The target is a four helix bundle protein from the Microgenomates group.

Target sequence: MIRDVTDLEVYKESLRLLPDLYNFTKKLPKSEYDLVLQVKRSSKSIASNISEGFAKRVSDKEFKRFLKIAIGSSDEVITHLRMIAIVQPKLFLEAKNLAEKYKVLSKRINSLHTHWQSGGTF

Starting minibinder sequence: MEKEYNLTPEMRKELISFLAIWTKKASNDEPLDTTVESAIKMGFSEDTAKIIEKVVSVFNKLSQ

All structures and all effects of sequence changes described here are computational predictions, not measurements.

## Variant 1: E4I

E4I leaves predicted binding about the same, so the starting design remains the incumbent. E4, in the binder's N-terminal loop, only grazes target P89, and isoleucine finds no lasting partner. Binder E2 also loses its packing against P89, at no apparent cost.

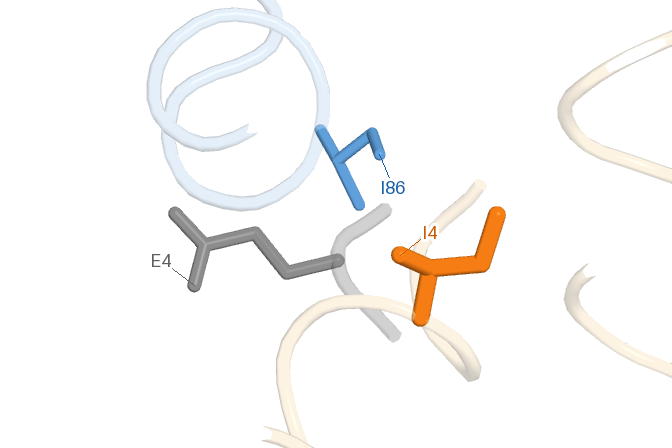
E4I near target I86, with the old binder overlaid on the new pose, the old side chain gray, the new one orange and target residues blue. In every panel, a dashed line is a polar contact in that particular model; the description keeps to bonds found in a majority of the models.

## Variant 2: I16L and L19H

Together, I16L and L19H are predicted to impair binding and are not kept. In the incumbent, both helix 1 residues rest on target M83, and L19 also meets target R82 and I86. The variant cannot be placed reliably. A polar histidine may suit this largely nonpolar patch poorly, but neither edit is tested alone.

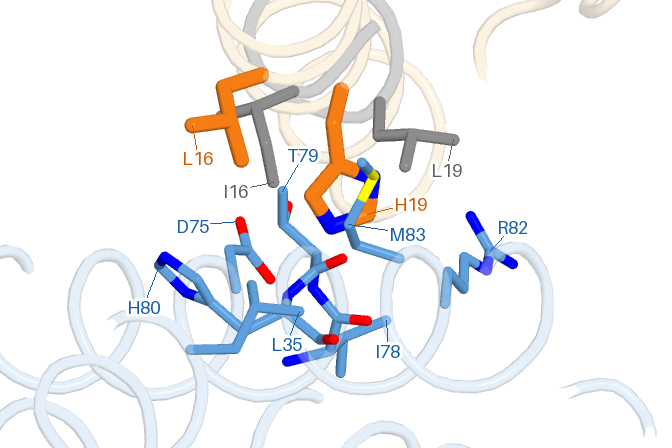
L19H and I16L overlaid on the incumbent's pose, near target T79, H80, R82 and M83.

## Variant 3: K3F and T23W

The variant carrying K3F and T23W is predicted to bind much more weakly and is set aside. Binder loop residue K3 only brushes target P89, whereas T23 in helix 1 packs against target D75 and I78 and hydrogen-bonds to T79 and R82. No dependable pose emerges. Replacing the small, hydrogen-bonded threonine with a bulky indole seems the likelier cause.

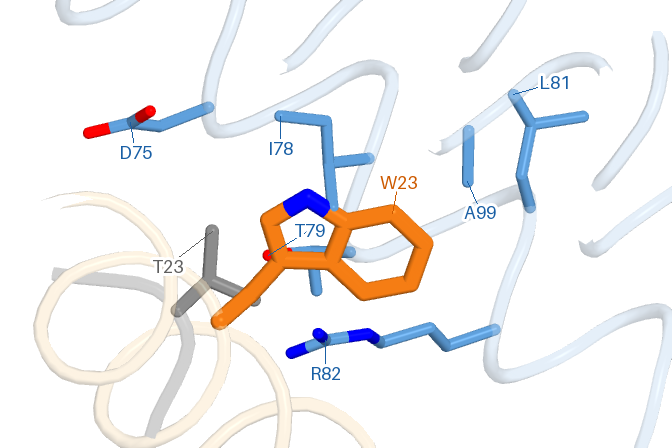
T23W overlaid on the incumbent's pose, among target D75, I78, T79 and R82.

## Variant 4: V55M

V55M is expected to hurt binding, so valine stays. From binder helix 3, V55 contacts target I86; with methionine, the binder's placement becomes uncertain. Both side chains are hydrophobic, which suggests that the compact shape of valine matters.

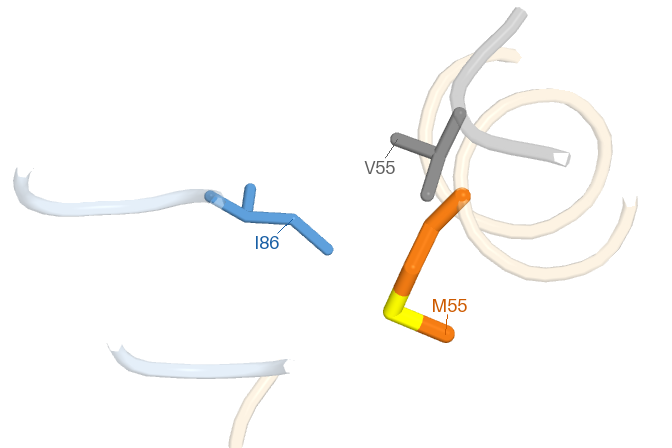
V55M beside target I86.

## Variant 5: L62A

L62A is predicted to improve binding greatly, and this variant becomes the incumbent. L62, in the loop after binder helix 3, lies against target F92. Alanine keeps that contact and adds target K96, while binder E2 stops packing against target P89. The smaller side chain may let this end of the binder settle closer to the target.

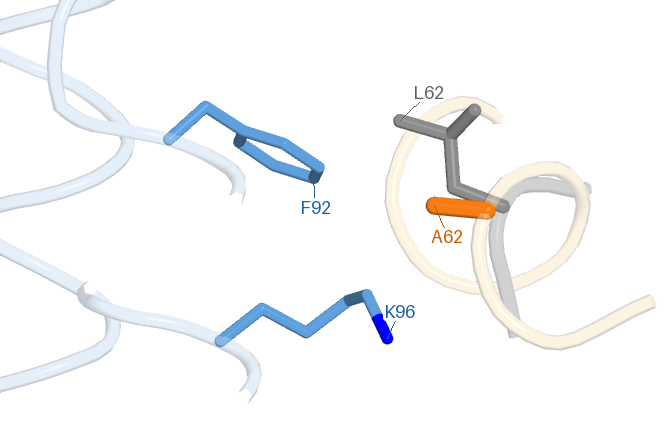
L62A with target F92 and K96.

## Variant 6: V55R

With V55R, the design is predicted to bind much more weakly, and the incumbent stands. Arginine still touches target I86, as valine does, but binder Y5 loses its own contact with that residue. A long, charged side chain is probably a poor neighbor for this nonpolar surface.

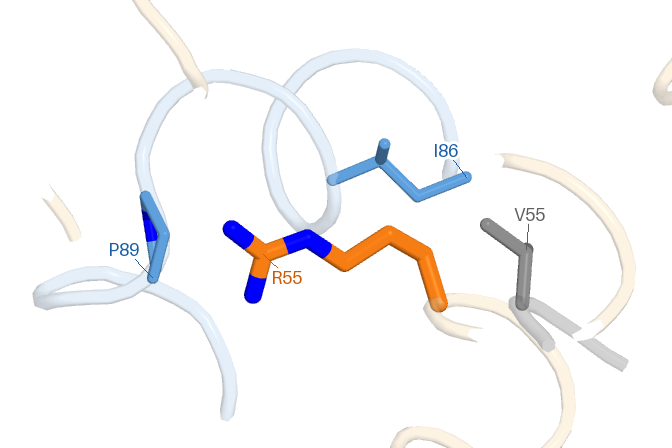
V55R near target I86 and P89.

## Variant 7: L19N

L19N is predicted to impair binding severely and is dropped. In binder helix 1, leucine spans target R82, M83 and I86, whereas the asparagine variant has no well-defined pose. A polar amide presumably cannot replace the hydrophobic contact that leucine offers methionine and isoleucine.

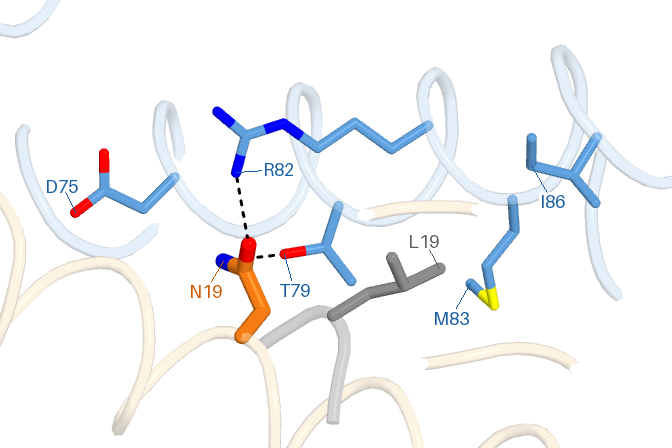
L19N facing target R82, M83 and I86.

## Variant 8: Y5R and T23D

Y5R combined with T23D is expected to hurt binding greatly, and neither is retained. The edits replace the binder's loop tyrosine on target I86 and its helix 1 threonine bonded to target T79 and R82. Aspartate could be repelled by nearby target D75, although the paired edits and an unreliable pose leave the cause open.

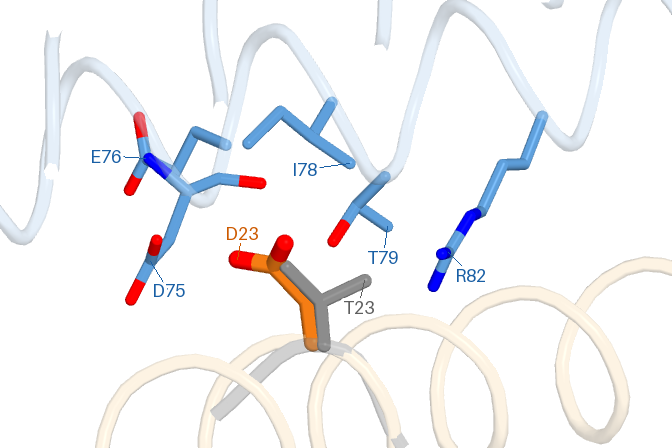
T23D overlaid on the incumbent's pose, near target D75, E76, T79 and R82.

## Variant 9: L19P

L19P gives a variant predicted to bind far more weakly, so leucine stays. The complex cannot be modelled with confidence. Proline lacks leucine's reach toward target R82, M83 and I86, and because it cannot donate a backbone hydrogen bond, it may also distort binder helix 1.

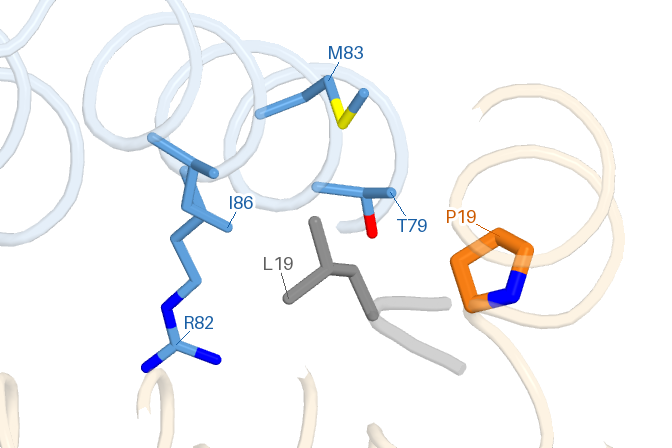
L19P overlaid on the incumbent's pose, opposite target T79, R82, M83 and I86.

## Variant 10: Y5E and F59D

Y5E and F59D are jointly predicted to impair binding sharply and are discarded. In the incumbent, loop residue Y5 touches target I86, and F59 in helix 3 sits among target R82, A85, I86 and F92. The variant has no trustworthy pose. Exchanging both rings for carboxylates probably removes hydrophobic packing, though each edit's share is unknown.

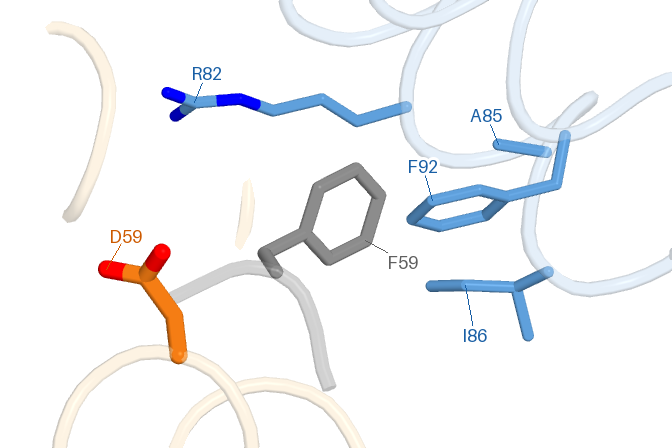
F59D overlaid on the incumbent's pose, among target R82, A85, I86 and F92.

## Variant 11: L15A

L15A is expected to hurt binding substantially and is not adopted. L15 in binder helix 1 bridges target M83 and I86, but alanine reaches only M83, and binder F59 also loses contact with I86. Since alanine is itself nonpolar, the position appears to need enough bulk to cover the patch.

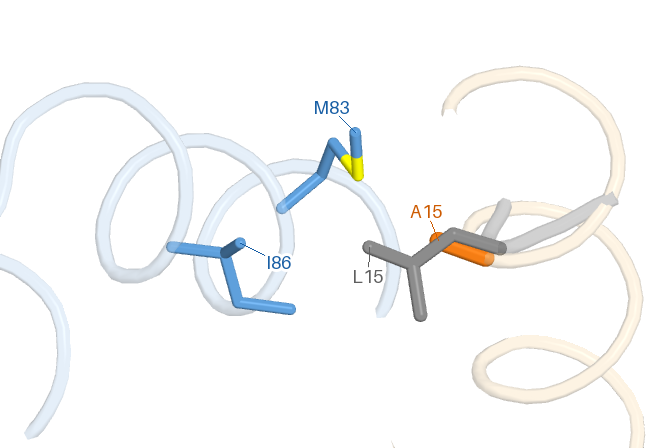
L15A beside target M83 and I86.

## Variant 12: F59W

The F59W variant is predicted to bind more tightly and becomes the incumbent, retaining L62A. Tryptophan in binder helix 3 keeps target R82, A85 and F92, gives up I86, and extends to K96 and A99, with a backbone hydrogen bond to K96. The larger ring seems to fill more of this surface, where arginine and lysine offer aliphatic stems for packing.

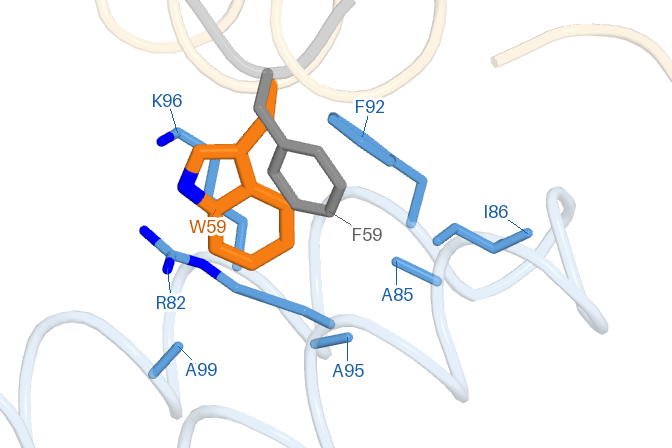
F59W among target R82, A85, F92, K96 and A99.

## Variant 13: S27V

S27V is expected to help binding and joins F59W and L62A in the incumbent. The serine in binder helix 1 hydrogen-bonds to target D75, whereas valine leans on target S106. The bond from binder T23 to target R82 also disappears. The new packing may outweigh these hydrogen bonds, which must compete with water.

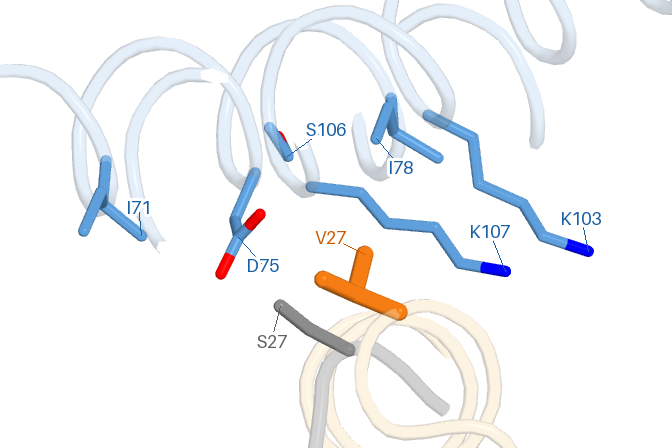
S27V near target D75, I78 and S106.

## Variant 14: V27Y and A62S

Introducing V27Y with A62S is predicted to impair binding greatly, leaving the incumbent in place. Tyrosine in binder helix 1 keeps target S106 and adds packing and a backbone hydrogen bond with K107. Serine in the binder's C-terminal loop keeps target F92 and trades packing on K96 for hydrogen bonds. Binder T23 also regains its bond to target R82. These contacts do not explain the decline, and neither edit can be singled out.

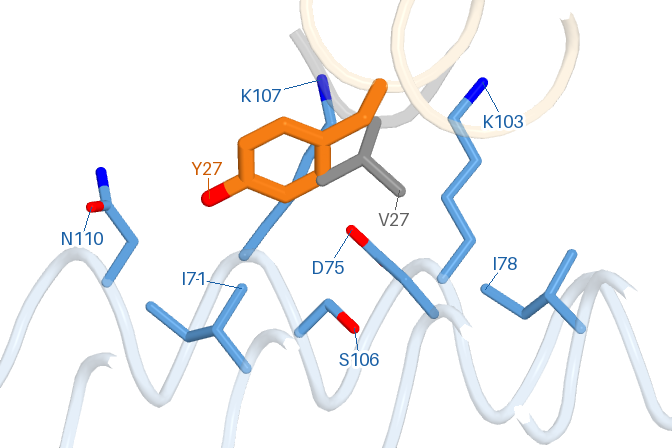
V27Y near target D75, S106 and K107.

## Variant 15: A26Q

A26Q is predicted to make little difference to binding and is not carried forward. A26 in binder helix 1 only skims target R82, K103 and K107. Glutamine hydrogen-bonds to R82, as binder T23 now does again, but binder W59 loses target A85. The gains and the loss may offset each other.

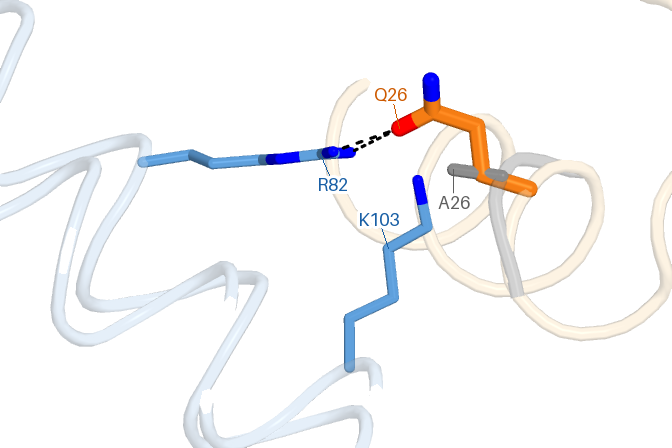
A26Q with target R82 and K103.

## Variant 16: L19R

L19R is expected to hurt binding severely and is rejected. No reliable pose results, but in leucine's place on binder helix 1, arginine would bring a positive charge beside target R82 and onto nonpolar M83 and I86. Like the earlier substitutions here, this suggests a need for a hydrophobic, helix-compatible residue.

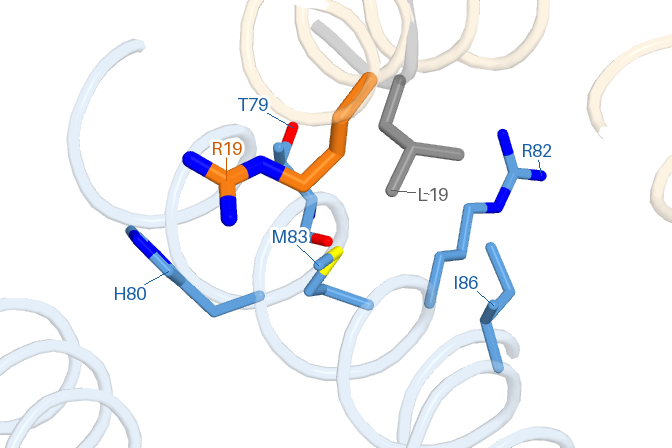
L19R overlaid on the incumbent's pose, facing target R82, M83 and I86.

## Variant 17: W59D

With W59D, the binder is predicted to bind far more weakly, so tryptophan is retained. Aspartate in helix 3 forms a salt bridge with target K96, and binder T23 recovers its bond to target R82. Neither appears to compensate for the ring's lost packing against target R82, A85, F92, K96 and A99.

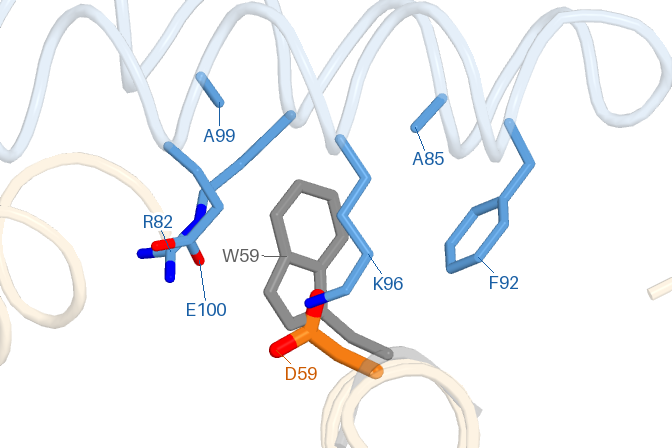
W59D among target R82, A85, F92, K96 and A99.

## Variant 18: V27R

V27R is predicted to be roughly neutral for binding, and the incumbent keeps valine. Arginine in binder helix 1 preserves the contact with target S106, reaches I71 and D75, and forms a salt bridge with D75. The cost of ordering and desolvating a long, charged side chain may cancel these gains.

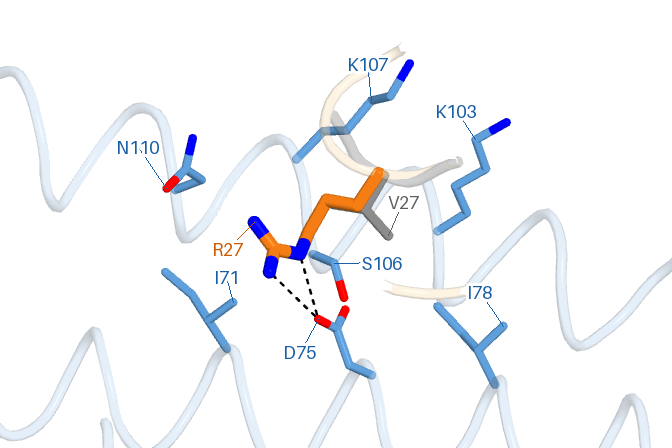
V27R near target I71, D75 and S106.

## Variant 19: E2L and I16M

E2L and I16M together are predicted to improve binding, and both enter the incumbent. In the binder's N-terminal loop, E2 hardly reaches target P89, whereas leucine rests on target F92. In helix 1, methionine keeps isoleucine's contact with target M83 and adds H80.

Elsewhere, binder T23 regains its bond to target R82, and binder A62 exchanges packing on target K96 for a backbone hydrogen bond. Binder Y5 and R12 stop packing against target I86 and M83, respectively. Wider hydrophobic coverage may explain the gain, but it cannot be assigned to either edit alone.

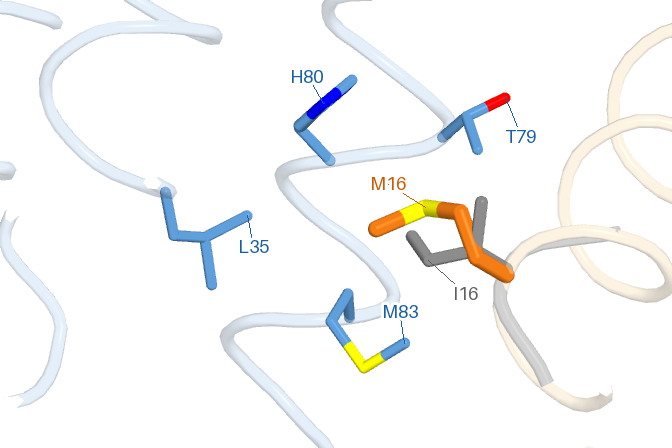
I16M with target L35, T79, H80 and M83.

## The resulting design

The best design overall carries E2L, I16M, S27V, F59W and L62A. It is predicted to bind much more tightly than the start, and its interface is modelled with confidence.

Final sequence: MLKEYNLTPEMRKELMSFLAIWTKKAVNDEPLDTTVESAIKMGFSEDTAKIIEKVVSVWNKASQ

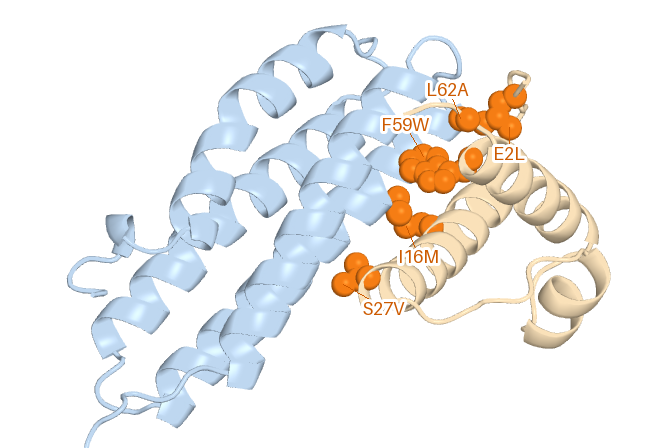
The final complex, with the target pale blue, the binder pale orange and side chains that differ from the start as orange spheres.

## What the target wants from a binder

The predictions favor hydrophobic coverage of target M83 and I86, with leucines at binder positions 15 and 19 and a compact valine at 55. Near target F92 and K96, they favor a large aromatic residue at binder position 59, tryptophan over phenylalanine, and a small one at 62, alanine over leucine. Binder L2 and M16 are supported only as a pair.

Binder T23 supplies hydrogen bonds to target T79 and R82 and seems worth keeping, although it is replaced only alongside other edits. At binder position 27, valine is favored over serine, and arginine does about as well as valine. Salt bridges from binder R12 to target E32 and from binder D29 to target K107 appear in the final model, but their value is untested.

The predictions disfavor polar residues or proline at binder position 19, truncation at 15, long side chains at 55 and aspartate at 59. Extra hydrogen bonds or salt bridges do not reliably improve predicted binding, and they appear to be a poor trade for well-fitted hydrophobic packing.